# A nanobody against a MazG catalytic core domain

A tryptophan stands in a loop at this site, the only aromatic residue on a surface made largely of helices bearing aliphatic and polar side chains. The target is the NTP pyrophosphohydrolase MazG putative catalytic core domain-containing protein from the Burkholderia cepacia complex, and the binder is a 113-residue nanobody. Every structure here is predicted, and every verdict on binding is computed from those structures rather than measured.

Target sequence: MIDLNAISDRHYAWVERMGWHNKTVLESLALIASEIGEAAGECLGGFSIPERFGEELADIILRCVDLAKTEGVNLNEQVAIALQETEWVTDTASERITEVLIDFGKWCNTARKTPLGPDFGAAMGKVVARVIDLAARHRIDLHTAVQLKLEKNALNGTRGRPI

Starting nanobody: DVQLVESGGGLVQPGGSLRLSCAASESISDVIALAWYRQGPGEQRELVAVIVLQGFIYYADSVKGRFTISRDNAKNMVYLLMSNLRPEDTAVYYCNRNRPKPWGQGTQVTVSS

The two are predicted to dock like this:
Amino acid sequence: MIDLNAISDRHYAWVERMGWHNKTVLESLALIASEIGEAAGECLGGFSIPERFGEELADIILRCVDLAKTEGVNLNEQVAIALQETEWVTDTASERITEVLIDFGKWCNTARKTPLGPDFGAAMGKVVARVIDLAARHRIDLHTAVQLKLEKNALNGTRGRPI
Amino acid sequence: DVQLVESGGGLVQPGGSLRLSCAASESISDVIALAWYRQGPGEQRELVAVIVLQGFIYYADSVKGRFTISRDNAKNMVYLLMSNLRPEDTAVYYCNRNRPKPWGQGTQVTVSS
Repeated sequence: MIDLNAISDRHYAWVERMGWHNKTVLESLALIASEIGEAAGECLGGFSIPERFGEELADIILRCVDLAKTEGVNLNEQVAIALQETEWVTDTASERITEVLIDFGKWCNTARKTPLGPDFGAAMGKVVARVIDLAARHRIDLHTAVQLKLEKNALNGTRGRPI
Repeated sequence: DVQLVESGGGLVQPGGSLRLSCAASESISDVIALAWYRQGPGEQRELVAVIVLQGFIYYADSVKGRFTISRDNAKNMVYLLMSNLRPEDTAVYYCNRNRPKPWGQGTQVTVSS
């Protein structure tokens, strides 16, 4: 069972202990964009290595949950709403990652124009909902991928990866 | 045409339990998200719980810890196990999916002391 709010609380507390909460919202979005780019690269490569793709999706999730805590977003609720409201009209992984990029672009525009408000959390929820859908359709256990990434971070620290 | 038929409602005393069922006429194996909603007298329909194919589950705060959503893809069934029922849980309960179908008739749950 994936509890995005619980993952958010745990990951945020770890990042806070490491002293790495000094990024602006726009800087955080740039880092999320880089993770989406890595995931898109897996789709274009005709990926047959689900572990790599799952790791990239987990990186997107972890950056989103940290930002959700920072900005006071109830991510469980926003994702649940988005999953019921979002129309999924595409069939391929490449098309689905493109829909992630479209919704991410809308999120970025919302963040640029309206620094605070309910639209920020809703836009984040749509992006995360699409990542969850993508993982489900490719039979990626996103919960396990996130837990493995959290364990890697705890073991290795993020000092070697300051971004 | 996919049909979702709710059942299992009834009259129950506070503190009681009920298990609601939602039968789908077609396979739900590829349905990403399934949900239960409820509508109380004079109220708008509200989301109660969602279950996603890979195990993400959401509960409204008003039911968290008391209700359990589950799905059985092999039987094309979605369930809502309701425990420790309260009068405010009185409503018509509906199931639906992430590309929603027209609402069914629902199943009435009445919790009265």

Numbering runs sequentially along each chain and follows no antibody scheme. The tryptophan is the target's Trp88.

At the start, the binder's CDR2 supplies much of the interface. Its Phe56 lies against the target's Ile2, Leu4, Val79 and Leu83, and its Tyr58 against Asn76, Glu77 and Ala80. In CDR3, Arg99 forms a salt bridge with the target's Glu87.

## Ile32 to Leu, Gln54 to Gly and Gly55 to Ile

When Ile32 to Leu, Gln54 to Gly and Gly55 to Ile are introduced together, predicted binding is essentially unchanged. In CDR1, Leu32 keeps the target's Asp133 but trades Arg137 for Trp88. In CDR2, position 54 gives up the target's Ala136, while Ile55 reaches Ala135 and Ala136 and preserves the backbone hydrogen bond to Ile2. Gains and losses may cancel, and the starting design remains the running best.

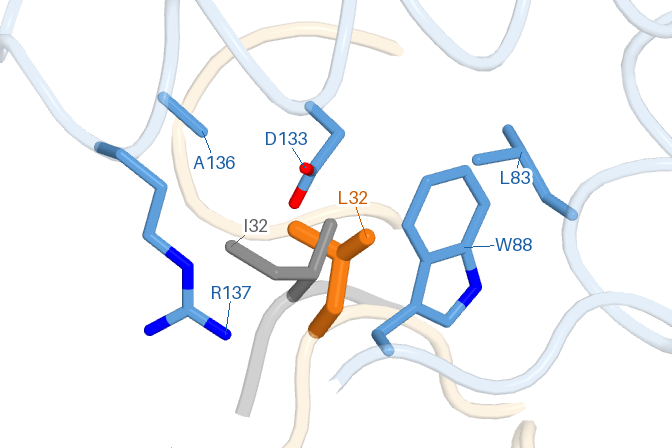
Ile32 to Leu, with the old side chain gray, the new one orange, and target residues including Trp88, Asp133 and Arg137 blue. Dashes in these pictures mark polar contacts in a single prediction; the discussion ignores those that don't recur across predictions.

## Gln54 to Gly

Under Gln54 to Gly alone, predicted affinity moves upward. The glutamine rested on the target's Ala136, whereas glycine only grazes Ile2. Elsewhere, the binder's Val50 gains the target's Ala80, Phe56 gains Asn76, and Asp30 forms a backbone hydrogen bond to Arg137, which Ile32 releases. Removing the side chain may let the nanobody settle differently. This becomes the running best.

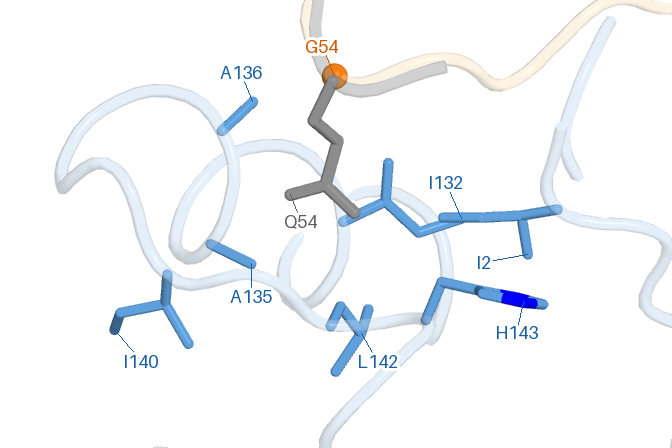
Gln54 to Gly, shown with target residues including Ile2, Ala135 and Ala136.

## Asp30 to Thr, Gly55 to Arg and Arg97 to Met

The model says that Asp30 to Thr, Gly55 to Arg and Arg97 to Met likely diminish binding greatly. Asp30 supplied the hydrogen bond to the target's Arg137, Gly55 lay loosely beside Met1 and Ile2, and Arg97 in CDR3 skimmed Gln84. The variant cannot be placed with confidence. A long, charged arginine may suit the nonpolar surroundings of position 55 poorly, but any of the three could be responsible.

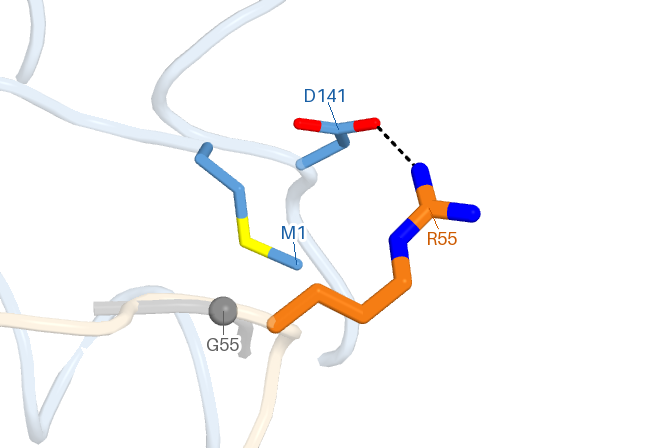
Gly55 to Arg, shown with target Met1 and Asp141.

## Gly55 to Asn, Phe56 to Glu and Arg97 to Ile

With Gly55 to Asn, Phe56 to Glu and Arg97 to Ile in the running best, predicted binding is severely weakened. Again no reliable complex emerges. Gly55 and Arg97 touched the target only lightly, but Phe56 occupied a hydrophobic patch formed by its Ile2, Leu4, Val79, Ala80 and Leu83. Burying a carboxylate there should be costly, which makes Glu56 the natural suspect, though it is not tested alone.

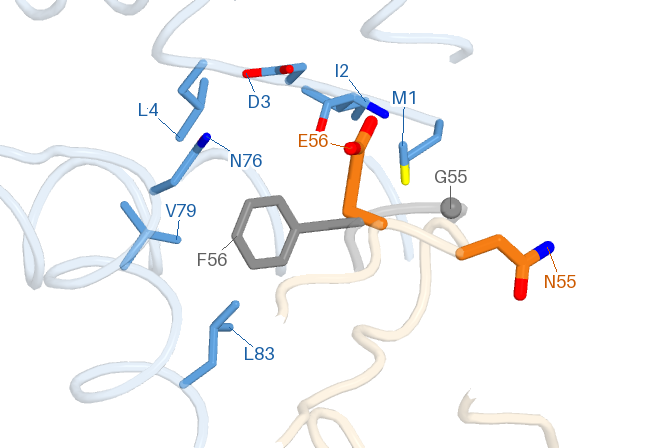
Phe56 to Glu and Gly55 to Asn, laid onto the earlier design's pose near target Ile2, Leu4, Val79 and Leu83.

## Leu34 to Phe, Phe56 to Tyr and Asn98 to Tyr

Under Leu34 to Phe, Phe56 to Tyr and Asn98 to Tyr, computed affinity drops steeply. Leu34 in CDR1 was just within reach of the target's Gln84, and Asn98 in CDR3 leaned on Trp88. All three replacements add bulk, and Tyr56 brings a hydroxyl to the hydrophobic patch. Crowding is plausible, but with no dependable pose I cannot locate it.

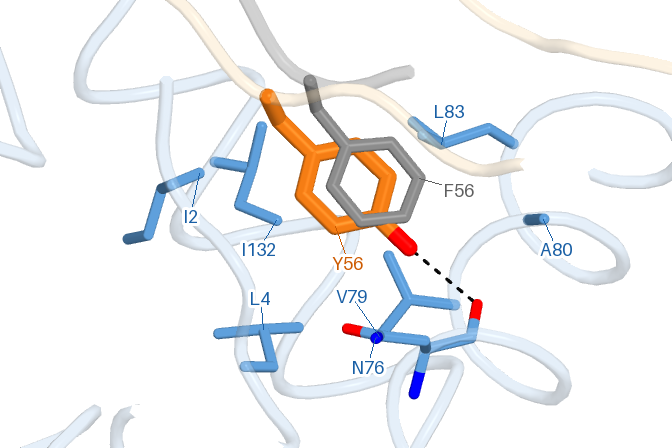
Phe56 to Tyr, shown with target residues including Leu4, Asn76, Val79 and Leu83.

## Ile32 to Leu

According to the model, Ile32 to Leu on its own likely has no effect on binding. In the running best, Ile32 already touches the target's Trp88; leucine keeps that contact and adds Asp133. The two isomers seem to offer the indole ring an equally acceptable surface, and the running best stands.

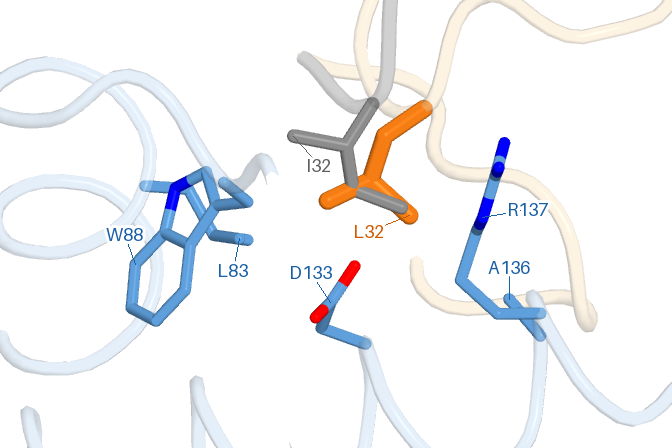
Ile32 to Leu, shown with target residues including Leu83, Trp88 and Asp133.

## Asp30 to Asn, Gly55 to Glu and Asn98 to Val

When Asp30 to Asn, Gly55 to Glu and Asn98 to Val are introduced, predicted binding is greatly weakened. The model finds no convincing placement. These substitutions alter the binder's contact points with the target's Arg137 and Trp88, and put a charge beside its Met1 and Ile2. Arg, Asn and Glu at position 55 have now all accompanied a lost pose, which hints that polarity is unwelcome there, although other substitutions were always present.

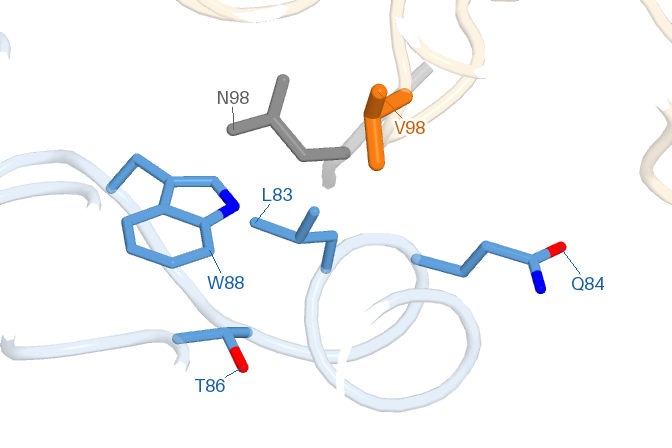
Asn98 to Val, shown with target Leu83, Gln84, Thr86 and Trp88.

## Ile32 to Leu, Leu53 to Lys and Gly55 to Ile

Under Ile32 to Leu, Leu53 to Lys and Gly55 to Ile, modelled affinity rises. Leu32 extends from the target's Trp88 to Leu83 and Asp133. Ile55 replaces glycine's loose contact with a backbone hydrogen bond to the target's Ile2 and packing against Ile132, Ala135 and Ala136. The binder's Phe56 loses Ile2, and its Ala35 loses Gln84.

It is tempting to credit Ile55, yet this design differs from the first one, which gained nothing, only by Lys53. That points to the lysine, although its glancing contact with the target's Met1, in place of leucine's with Ala136, does not explain why. All three substitutions are carried forward.

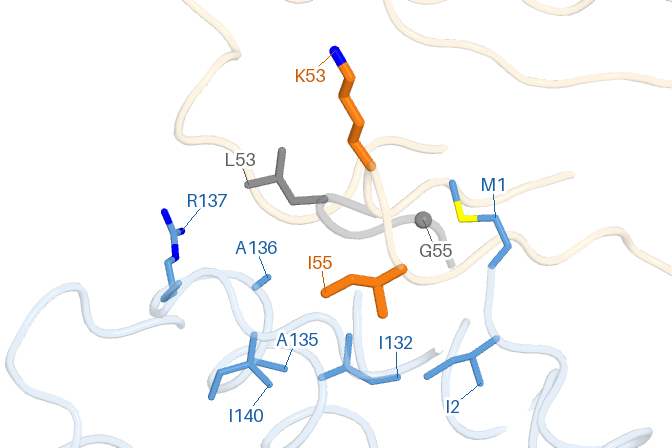
Gly55 to Ile and Leu53 to Lys, shown with target residues including Ile2, Ile132, Ala135 and Ala136.

## Gly54 to Asp

The prediction is that Gly54 to Asp likely diminishes binding. Both residues merely brush the target's Met1, so the changes lie next door: the binder's Ile55 gains the target's Ile2 but loses Ala135, and Phe56 loses Ile132. In this version of CDR2, aspartate may nudge its neighbours away from that helix. Glycine stays.

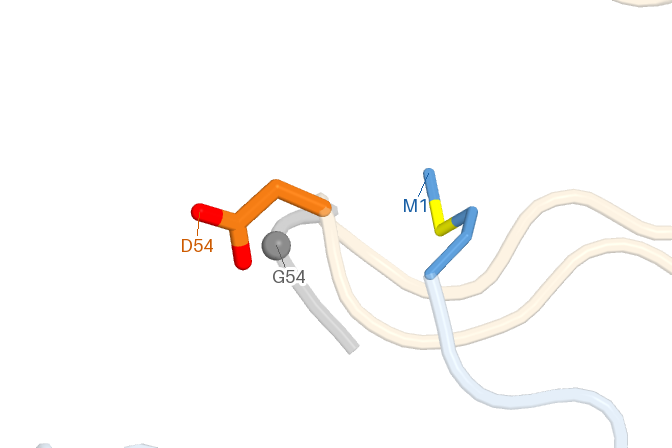
Gly54 to Asp, shown with target Met1.

## Ile55 to Val

When Ile55 to Val enters the running best, predicted binding improves. Valine keeps the backbone hydrogen bond to the target's Ile2 and the contact with Ala136, but gives up Ile132 and Ala135. Meanwhile the binder's Phe56 recovers Ile2. With the loop as it now stands, one less carbon may let the ring seat better. This is the new running best.

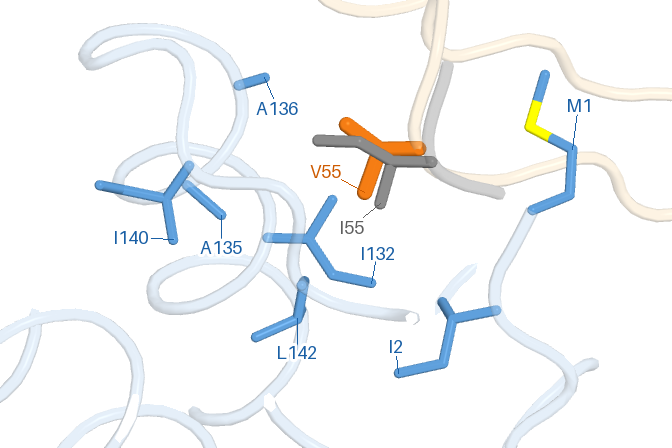
Ile55 to Val, shown with target residues including Ile2, Ile132, Ala135 and Ala136.

## Gly54 to Asp, Val55 to Ile and Arg99 to Ile

Under Gly54 to Asp, Val55 to Ile and Arg99 to Ile, expected affinity falls sharply. Ile99 touches the target's Gln84 but cannot replace arginine's salt bridge with Glu87. Asp54 still only skims the target's Met1, and Ile55 adds packing on Ile2, while Phe56 loses Ile2 and Val52 loses Ile132. The missing salt bridge may contribute, but Asp54 with Ile55 has already fared poorly, so the drop cannot be assigned to position 99 alone.

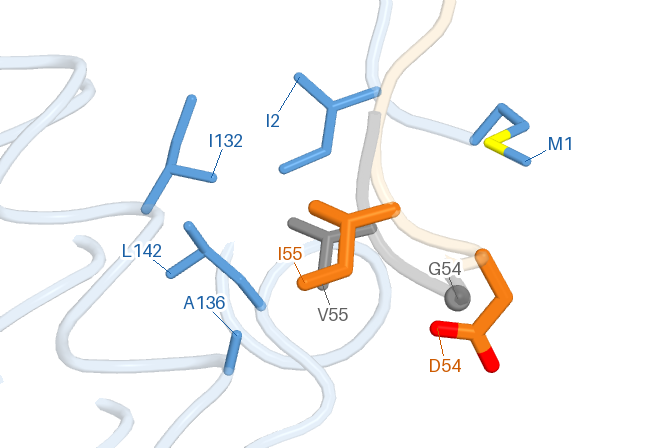
Val55 to Ile and Gly54 to Asp, shown with target residues including Met1, Ile2 and Ala136.

## Lys101 to Arg

From the model, Lys101 to Arg likely makes no difference to binding. Neither side chain at this CDR3 position makes a stable contact with the target, and the charge is conserved. Lysine is retained.

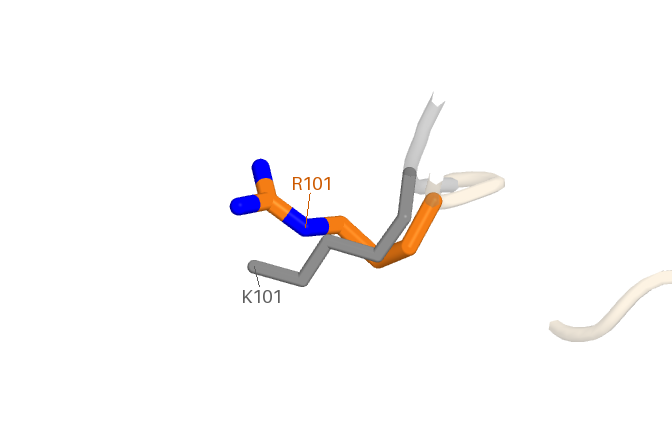
Lys101 to Arg, with no target residue close enough to be drawn.

## Ala33 to Leu

When Ala33 to Leu is introduced, predicted binding is much weakened. This CDR1 alanine sits against the target's Leu83, and leucine reaches Gln84 as well, as does the binder's Leu47. However, Leu32 loses the target's Trp88, and Val52 loses Leu83 and Ile132. The larger side chain probably acts as a wedge, lifting parts of both loops off the surface. Alanine stays.

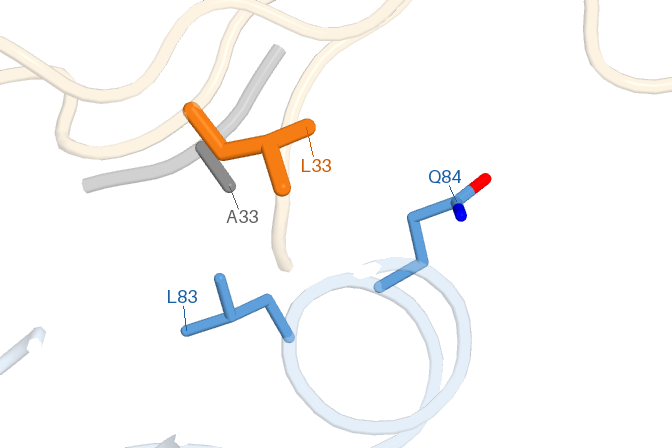
Ala33 to Leu, shown with target Leu83 and Gln84.

## Val52 to Ala, Gly54 to Asp and Val55 to Ile

Under Val52 to Ala, Gly54 to Asp and Val55 to Ile, computed affinity moves upward. Val52 pressed on the target's Leu83 and Ile132, which alanine hardly reaches. Ile55 keeps the hydrogen bond to the target's Ile2 and spreads from Ala136 to Ile132, Ala135 and Leu142. Asp54 remains marginal, and the binder's Ile51 gains the target's Met1.

This design differs from the earlier, weaker Gly54 to Asp design only by Ala52, so that substitution accounts for the reversal. I infer that trimming position 52 gives Ile55 room to settle against the helix. All three are carried forward.

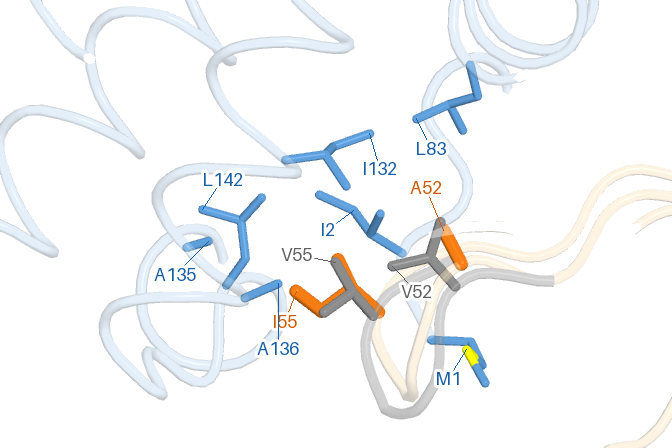
Val55 to Ile and Val52 to Ala, shown with target residues including Leu83, Ile132, Ala136 and Leu142.

## Tyr58 to Lys

The model indicates that Tyr58 to Lys likely diminishes binding substantially. Lysine retains tyrosine's contacts with the target's Asn76, Glu77 and Ala80, and even forms a salt bridge with Glu77. But the binder's Leu47 loses Ala80, and Ala35 and Val50 lose Gln84, despite new contacts from Ala33 to Leu83 and Tyr37 to Gln84. A charge pair on a flexible side chain seems a poor exchange for a broad ring against this helix. Tyrosine stays.

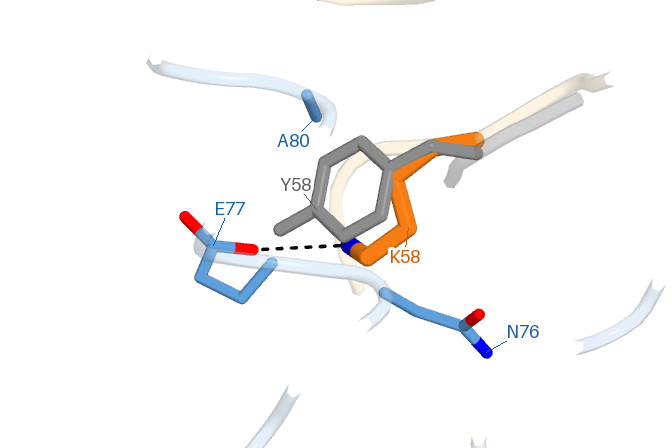
Tyr58 to Lys, shown with target Asn76, Glu77 and Ala80.

## Phe56 to Tyr, Ile57 to Leu and Tyr58 to Ala

With Phe56 to Tyr, Ile57 to Leu and Tyr58 to Ala, predicted binding is greatly weakened. Tyr56 hydrogen bonds to the target's Asn76 but loses Ala80. Leu57 touches the target's Met1 as isoleucine did, while Ala58 keeps only Asn76, abandoning Glu77 and Ala80. The binder's Lys64 gains a salt bridge with the target's Asp3, and Tyr37 replaces Val50 on Gln84. The added polar bonds apparently cannot repay the lost packing, though no single substitution can be blamed.

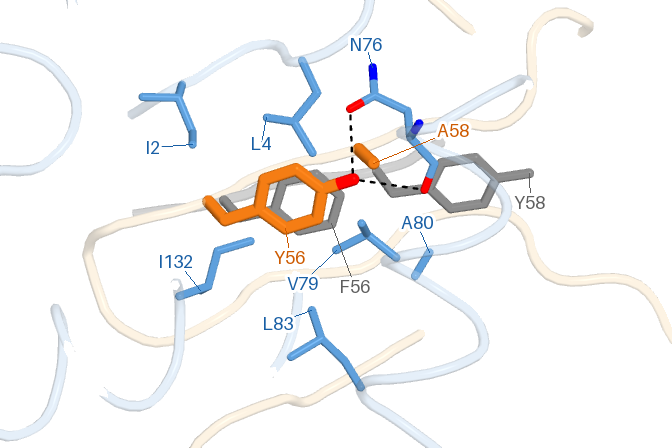
Phe56 to Tyr and Tyr58 to Ala, shown with target residues including Asn76, Val79, Ala80 and Leu83.

## The resulting design

The overall best comes from the Val52 to Ala, Gly54 to Asp and Val55 to Ile design. It differs from the start by Leu32, Ala52, Lys53, Asp54 and Ile55, has a confidently modelled interface, and is predicted to bind far better.

Final nanobody: DVQLVESGGGLVQPGGSLRLSCAASESISDVLALAWYRQGPGEQRELVAVIAKDIFIYYADSVKGRFTISRDNAKNMVYLLMSNLRPEDTAVYYCNRNRPKPWGQGTQVTVSS

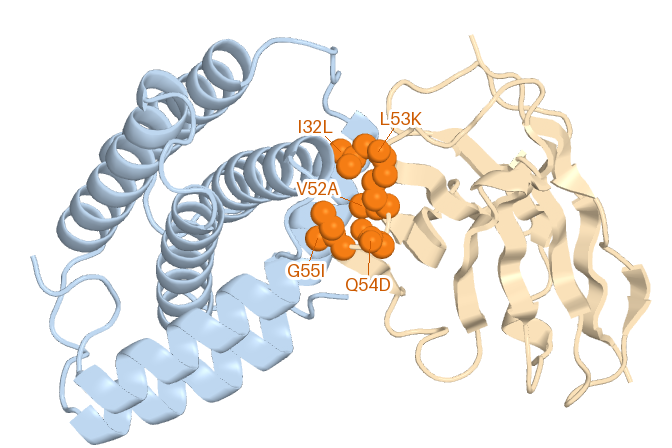
The whole final complex, with the target pale blue, the binder pale orange, and side chains that differ from the start as orange spheres.

## What this target wants

The predictions favor a largely hydrophobic interface carried by CDR2. The binder's Phe56 covers the patch around the target's Ile2, Leu4, Val79, Leu83 and Ile132, and Tyr58 lays a ring against Asn76, Glu77 and Ala80. Position 55 does best with a branched aliphatic side chain near the target's Ala136 and a backbone hydrogen bond to Ile2. Its preferred size depends on its neighbours: valine beside Val52 and Gly54, or isoleucine beside Ala52 and Asp54. Lys53 is also favored, for unclear reasons.

Around this core, the binder's Leu47 and Val50 cover the target's Ala80, while Leu32 and Asn98 meet Trp88, with isoleucine doing about as well at position 32 where compared directly.

The predictions argue against bulk at position 33 and against trading the ring at 58 for a salt bridge. Polar replacements at 55 and 56 also look risky, although they appear only in combination with other substitutions.